Engineer: What is the target?

Analyst: A polymer-forming cytoskeletal protein from bacteria, possibly just one domain of it. The binder is an 81-residue minibinder.

Engineer: The target sequence is: MNKPQLKEEVKAFLGEGTEFNGLLSFEGTVRIDGKFEGEVVSKDTLILGESAVMNAEVSVGIIIVRGKIAGNIVASKKIEIRSEGEVIGNIKTPLLFIEEGAILDGKCEMIKKDKKVTVLPTKDNSGSEPKMTSAVAS

The starting binder is: SFFSFFNGEYPDLSNLNEFIKEIMERREEILGETEEFEEDGVIIRYRLSYDEEEEEYILEIKFFDENGEPFIYLRYPIKLQ

The two are predicted to dock like this:
Amino acid sequence: MNKPQLKEEVKAFLGEGTEFNGLLSFEGTVRIDGKFEGEVVSKDTLILGESAVMNAEVSVGIIIVRGKIAGNIVASKKIEIRSEGEVIGNIKTPLLFIEEGAILDGKCEMIKKDKKVTVLPTKDNSGSEPKMTSAVAS
Amino acid sequence: SFFSFFNGEYPDLSNLNEFIKEIMERREEILGETEEFEEDGVIIRYRLSYDEEEEEYILEIKFFDENGEPFIYLRYPIKLQ
């Protein structure tokens, strides 16, 4: 058991030798060590083991990559690419962690907090308080 | 038994391909029906349907924990050659 970091509390395991083509949706943590093609959707955690080979569109909360994945990855919380990991394709996440030796070949888009742009007109009169913001709410 | 379970709690889906193969061998019998079985406290529910627009079968599989909560959903489109 190599647990320098997050403990793997896995809710399901697709072992080495598994081949799947389709959609996987889940809650909790799933680990894949086999071949997967298609789509993965979850708000929770996907772990790709060292033997995993994935060609998929992935939308999860957290993905930890120790194997190989080709495709587009959206992770709402974090993408972590371990030293054995290889990602080919575009990724989108607010937090990217890459260990030494990992491969990322593609574009990375960091999810940014939306900044609401309040366009303030030149002051109509002496007020320092913008009228438009108070008119938006109920 | 097609699915092993680690500590009796969660499925090892390594034999998924054999499970799908057996379902497809029975496809005329089960088409359009929801079938269900239980292994080690996990309920597995599946349904095979046919998508006429895409000309393919759709196998949907759901896994439910001991509290009856779904925690895995698989959708597998299958074309026969």
């Amino acid at each position: 058991m190599n647990k320098p970091q997050l403990k793997e509390e896995v809710k399901a395991f697709l072992g080495e030798g598994t081949e799947f083509n389709g959609l996987l949706s889940f809650e909790g943590t799933v680990r894949i060590d086999g071949k997967f093609e298609g789509e993965v959707v979850s708000k929770d955690t996907l772990i790709l083991g060292e033997s995993a080979v994935m060609n998929a569109e992935v939308s999860v909360g957290i993905i930890i990559v120790r194997g190989k994945i080709a495709g587009n990855i959206v992770a709402s919380k974090k993408i972590e690419i371990r030293s054995e990991g290889e990602v080919i394709g575009n990724i989108k996440t607010p937090l990217l962690f890459i260990e030494e030796g990992a491969i990322l070949d593609g574009k990375c888009e960091m999810i940014k907090k939306d900044k609401k742009v309040t366009v303030l007109p030149t002051k109509d009169n002496s007020g320092s308080e913008p009228k438009m913001t108070s008119a938006v709410a109920s | 038994s097609f699915f092993s379970f680690f500590n009796g709690e969660y499925p090892d889906l390594s034999n998924l391909n054999e499970f799908i193969k057996e379902i497809m061998e029975r496809r005329e019998e089960i088409l359009g029906e929801t079938e269900e079985f239980e292994e080690d406290g996990v309920i597995i529910r599946y349904r095979l349907s046919y998508d006429e627009e895409e000309e393919e079968y759709i196998l949907e599989i759901k896994f439910f924990d001991e509290n009856g909560e779904p925690f895995i959903y698989l959708r597998y489109p299958i074309k026969l050659q």

Where is the site?

Analyst: It runs from target V10 to E27. A12 to L14 and E19 to F26 lie in strands, flanked by loop residues. The binder meets the first stretch mainly through an N-terminal loop and the second through strand 4, with help from helix 1. Every structure and binding outcome here is computed, and none is measured. Each round is compared with the reference, the best design so far.

Engineer: I'm planning to introduce E9→G, P11→V and R75→M into the binder. What happens to binding?

Analyst: Predicted binding increases, so this becomes the reference. In the loop, G9 brushes target V10 and K11, which glutamate did not steadily reach. V11 keeps proline's contact with target A12 and backbone hydrogen bond to F13, and adds one to K11. Valine has the backbone NH that proline lacks, a plausible source of the gain, though no mutation is isolated. On strand 4, M75 holds target L23 by side chain and backbone, as arginine did. Binder F6 loses target F13.

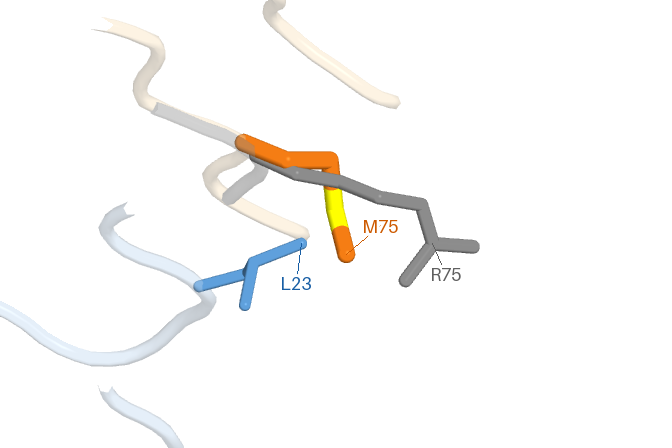
Binder R75→M beside target L23, with the old side chain gray, the new one orange and target residues blue. Each close-up shows one of several predicted models, with close polar atoms joined by dashes; the discussion ignores those that don't recur across predictions.

Engineer: Is Y10→V with P77→T an upgrade?

Analyst: No, a predicted downgrade. Binder Y10 lies against target V10 and F13, whereas valine keeps V10 and trades F13 for A12. On strand 4, P77 grazes target N21 and G22, and threonine only N21. Losing the aromatic contact may matter, but either mutation could be responsible.

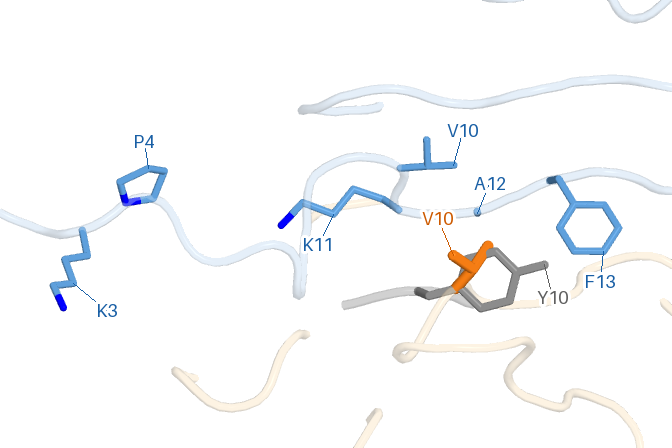
Binder Y10→V with target V10, K11, A12 and F13.

Engineer: Does the I72→W, M75→L variant lose affinity?

Analyst: Yes, predicted affinity falls sharply, and no reliable complex emerges. Both positions are on strand 4, where I72 rests on target A12 and M75 on L23. Tryptophan may be too bulky here, but there are no trustworthy new contacts to confirm that, and leucine could contribute.

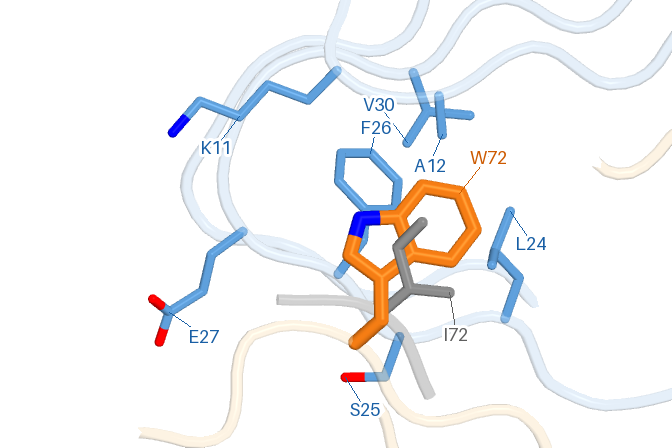
Binder I72→W near target A12, L24 and F26.

Engineer: What happens to binding with Y10→F, D12→E and Y76→F?

Analyst: It is predicted to decrease greatly. In the loop, F10 keeps target V10 but exchanges F13 for K11, while E12 leans on F13 more than aspartate did. On strand 4, F76 keeps target F20 and loses N21. Both tyrosines give up their hydroxyls, but these modest contact shifts don't explain so large a drop.

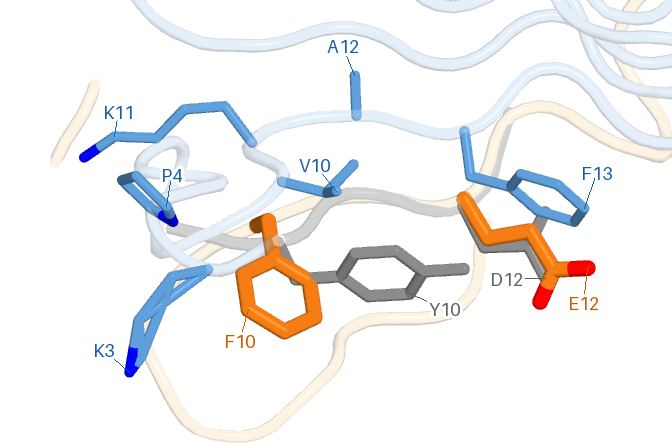
Binder Y10→F and D12→E with target V10, K11, A12 and F13.

Engineer: Is I72→M alone an upgrade?

Analyst: No, more of a sidegrade in the prediction, so I72 stays. Methionine keeps target A12 and also reaches L24 and F26. A flexible hydrophobic chain seems to fit this nonpolar patch, yet touching more of it brings no clear gain.

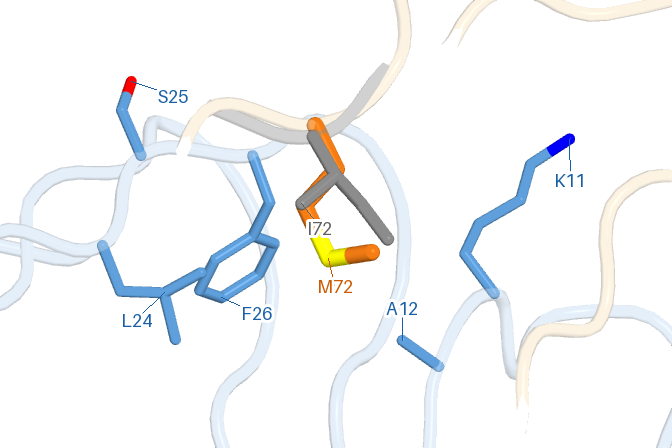
Binder I72→M with target A12, L24 and F26.

Engineer: Does combining L13→F, I72→V and P77→R cost affinity?

Analyst: Yes, the predicted loss is large, and the binder has no dependable placement. In the reference, loop residue L13 touches target A12 and L14 and pairs its backbone with F13. I72 also touches A12, and P77 skims N21 and G22. A larger residue at 13 and a smaller one at 72 might spoil the fit around A12, but the three mutations can't be separated.

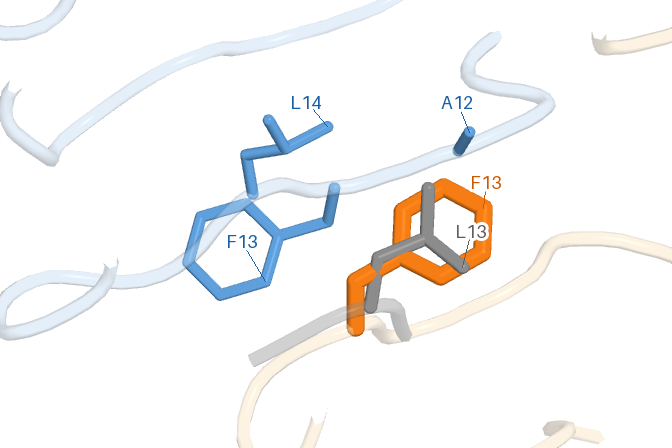
Binder L13→F with target A12, F13 and L14.

Engineer: Suppose I introduce G8→Y and I72→W. How does binding respond?

Analyst: Predicted binding drops steeply, and the docking is again uncertain. Loop residue G8 has no stable target contact, while I72 sits against target A12. Tryptophan at 72 now accompanies a large loss with different partners, which suggests crowding, although replacing a flexible glycine could also hurt.

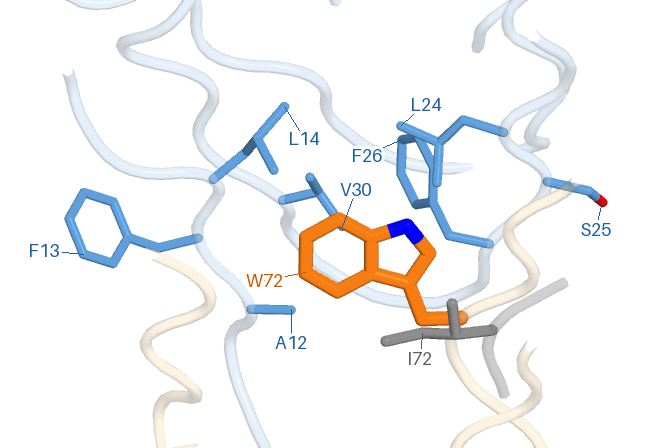
Binder I72→W amid target A12, L14, L24 and F26.

Engineer: Is the set Y10→F, L16→M and F71→S an upgrade?

Analyst: No, it is modelled as a downgrade. F10 keeps target V10 and F13 and adds A12. On helix 1, M16 only grazes target F20, which leucine sat firmly against. On strand 4, S71 preserves the backbone bond to target E27 but loses the ring's contact with K11. Thinner hydrophobic cover at F20 and along the lysine's carbon chain is a plausible cause.

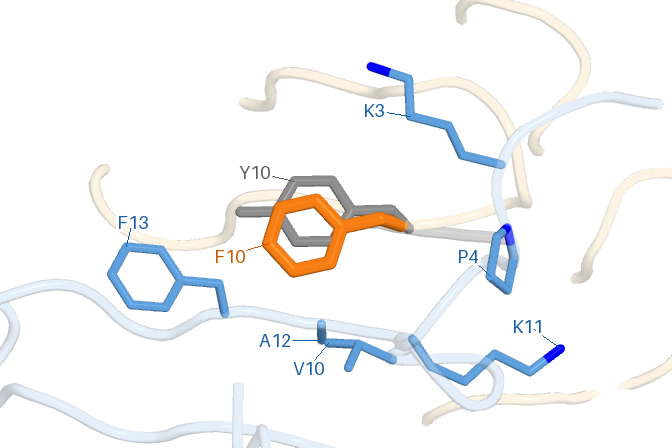
Binder Y10→F beside target V10, A12 and F13.

Engineer: Does the Y73→Q, L74→Y variant lose affinity?

Analyst: Yes, a great deal is predicted to be lost. On strand 4, Q73 keeps the backbone bond to target S25 but gives up tyrosine's packing against L23 and S25. L74 touched target F20 and L24. Y74 leaves F20, lies along N21 to L24 and hydrogen-bonds to the N21 backbone. Elsewhere, binder Y76 loses target F20, S14 its bond to T18, and N17 its packing with E19. The new bond apparently cannot offset this wider disruption.

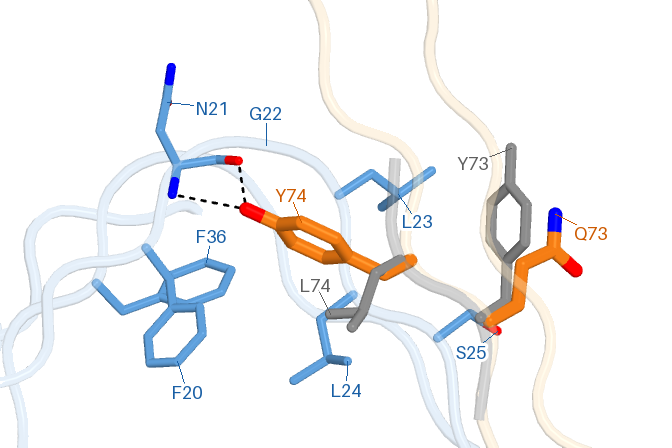
Binder Y73→Q and L74→Y with target F20 through S25.

Engineer: I'm planning Y76→L by itself. What happens to binding?

Analyst: Binding is expected to increase, and the mutation joins the reference. Tyrosine at this strand 4 position touched target F20 and N21, while leucine touches only F20. A compact hydrophobic side chain may sit more comfortably against that ring. Losing N21 is unlikely to be the benefit in itself, since F76 lost it too in a poorly faring combination.

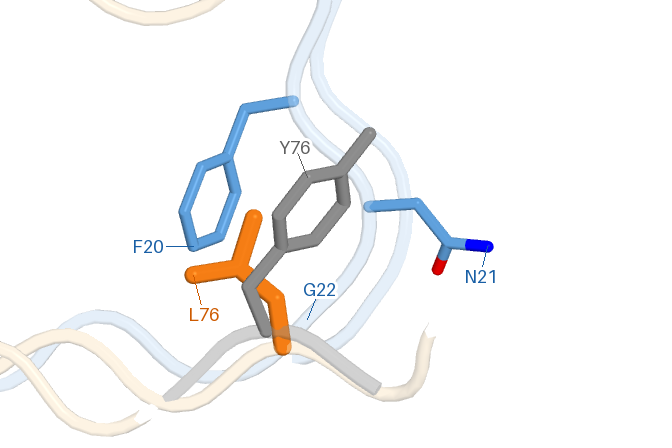
Binder Y76→L with target F20, N21 and G22.

Engineer: Is E69→K with I72→L an upgrade?

Analyst: Yes, a predicted upgrade, and both are carried forward. Loop residue E69 had no lasting target contact, but lysine forms a salt bridge with target E27, putting an opposite charge where there was a like one. L72 rests on target A12 as isoleucine did. The salt bridge is the more visible explanation, though leucine may help too.

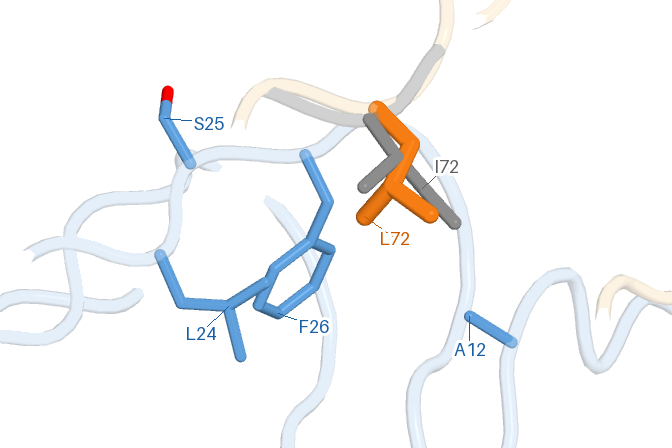
Binder I72→L with target A12, L24 and F26.

Engineer: Do K21→E and M75→R reduce affinity?

Analyst: No, predicted affinity is about preserved, and the reference stands. Position 21, on helix 1, stays clear of the target with either charge. R75 keeps methionine's backbone bond and packing with target L23, presumably through its own carbon chain. Binder Y10 loses a contact with target K11 at no evident cost.

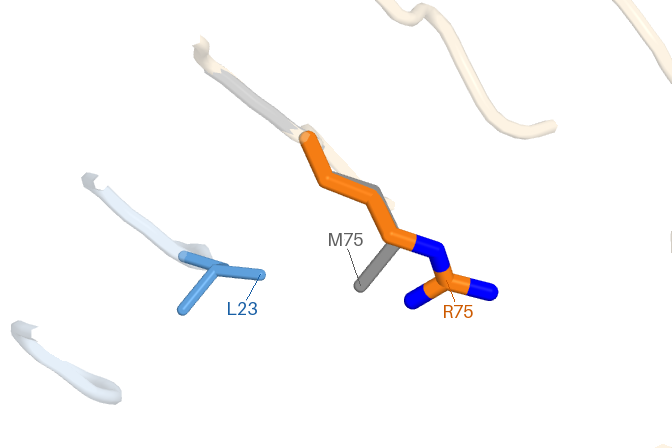
Binder M75→R beside target L23.

Engineer: What does D40→N do to binding?

Analyst: Predicted binding stays put, so D40 remains. Neither residue engages the target from this loop, and removing a charge away from the interface seems to matter little.

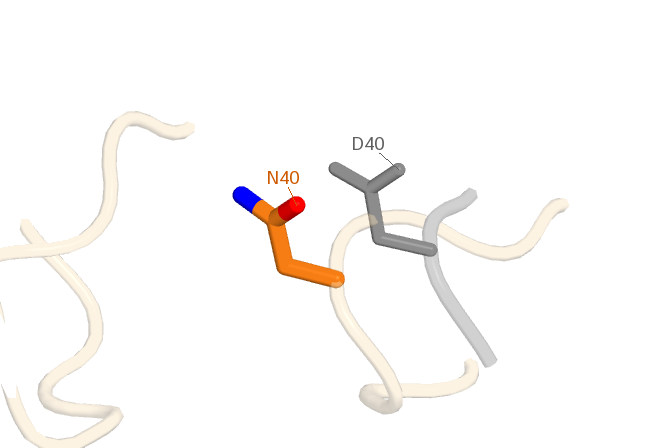
Binder D40→N, with no target residue close enough to draw.

Engineer: Is F2→N with M75→R an upgrade?

Analyst: No, a computed sidegrade, and neither is kept. Position 2, in the N-terminal loop, makes no sustained target contact before or after. R75 again reproduces methionine's hold on target L23. That suggests R75→M was not the main source of the opening round's gain.

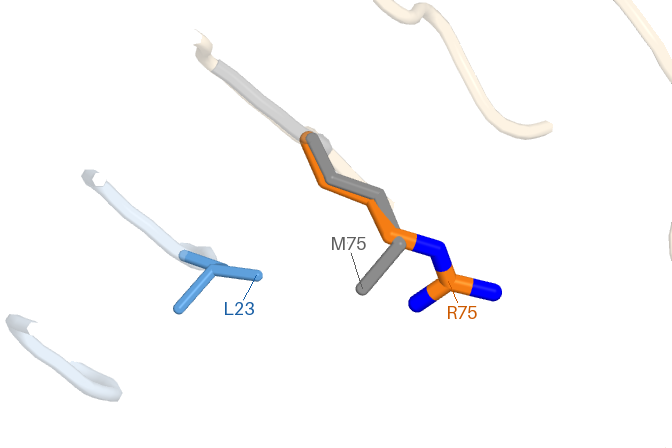
Binder M75→R next to target L23.

Engineer: Does the F3→S, V11→F variant lose affinity?

Analyst: Yes, affinity is lost in the prediction. Loop position 3 is off the interface either way. F11 retains the backbone bonds to target K11 and F13 but loses valine's contact with A12. A compact side chain probably nestles against that alanine better than a ring does, though F3→S could act indirectly.

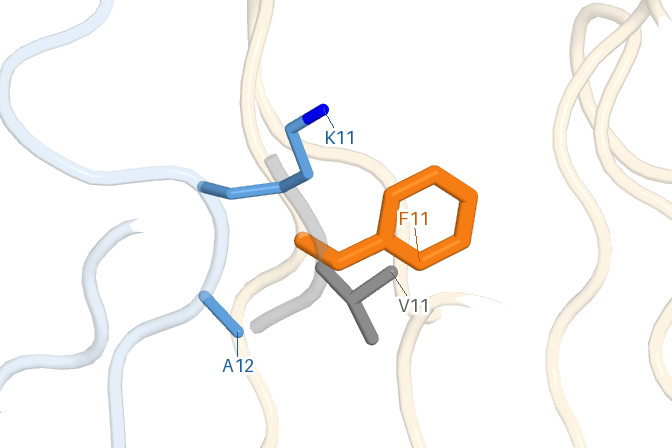
Binder V11→F with target K11 and A12.

Engineer: If I introduce S14→E and L76→I, what happens to binding?

Analyst: Modelled binding decreases. Loop residue S14 hydrogen-bonds to the target G15 backbone and uses its own backbone to bond with T18. Glutamate loses both and merely brushes T18, perhaps because it is longer and has no hydroxyl to donate. I76 still touches target F20, although its different branching may also count.

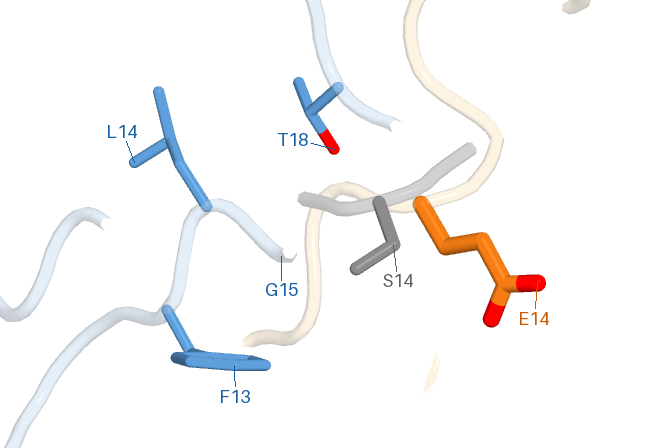
Binder S14→E with target G15 and T18.

Engineer: Are Y10→T, N15→K and M75→R together an upgrade?

Analyst: No, the prediction is about level, so the reference is unchanged. Y10 here touches target K11 and F13. Threonine instead touches V10 and A12 and hydrogen-bonds to the V10 backbone, which may compensate for the missing ring. Loop position 15 has no regular target contact either way, and R75 holds target L23 as before.

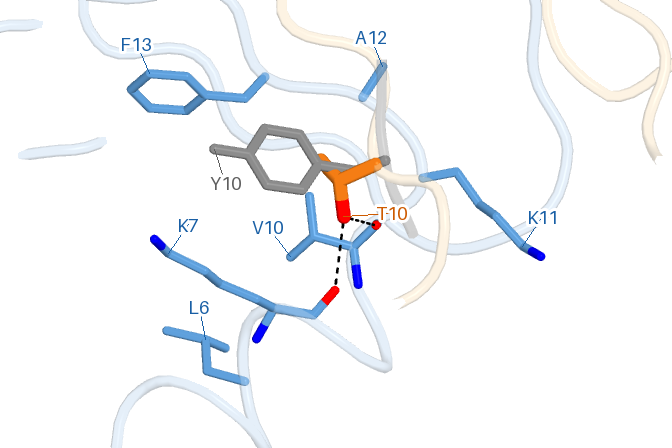
Binder Y10→T with target V10, K11, A12 and F13.

Engineer: Does F71→M with L72→P lose affinity?

Analyst: Yes, predicted affinity drops heavily, with no credible bound arrangement. F71 lies against target K11 and pairs its backbone with E27, while L72 covers A12. Proline lacks a backbone NH and restricts the chain's shape, so it probably distorts strand 4. Methionine's share is unknown.

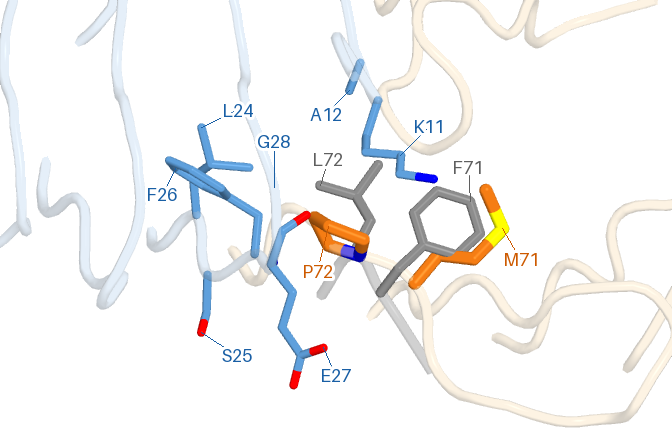
Binder F71→M and L72→P, laid onto the earlier design's pose, near target K11, A12 and E27.

Engineer: Which design comes out best overall?

Analyst: The one carrying E9→G, P11→V, E69→K, I72→L, R75→M and Y76→L. It is predicted to bind far better than the start, with a confidently modelled interface.

Its sequence is: SFFSFFNGGYVDLSNLNEFIKEIMERREEILGETEEFEEDGVIIRYRLSYDEEEEEYILEIKFFDENGKPFLYLMLPIKLQ

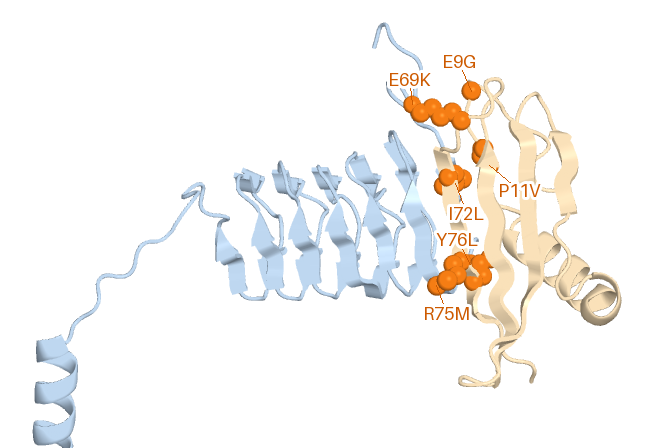
The final complex, with the target pale blue, the binder pale orange and side chains that differ from the start as orange spheres.

Engineer: So what does this target want from a binder?

Analyst: The predictions favor backbone pairing along both stretches of the site. Binder 11 and 13 bond to target K11 and F13, while 71, 73 and 75 bond to E27, S25 and L23.

Around that framework, they favor moderately sized hydrophobic side chains: valine at 11 and leucine at 13 and 72 near target A12 and L14, and leucine at 16, 74 and 76 around target F20. Aromatics at 71 and 73 cover target K11 and L23. At the edges, serine at 14 and asparagine at 17 bond to the target backbone, and lysine at 69 complements target E27. Position 75 accepts methionine or arginine, and 10 appears to accept tyrosine or threonine.

They disfavor variants with tryptophan or proline at 72, rings at 11, 13 or 74, small or polar replacements at 71 and 73, or glutamate at 14. Those warnings all come from combined mutations, so each is an inference. The clearest single preference is leucine over tyrosine at binder 76, against target F20.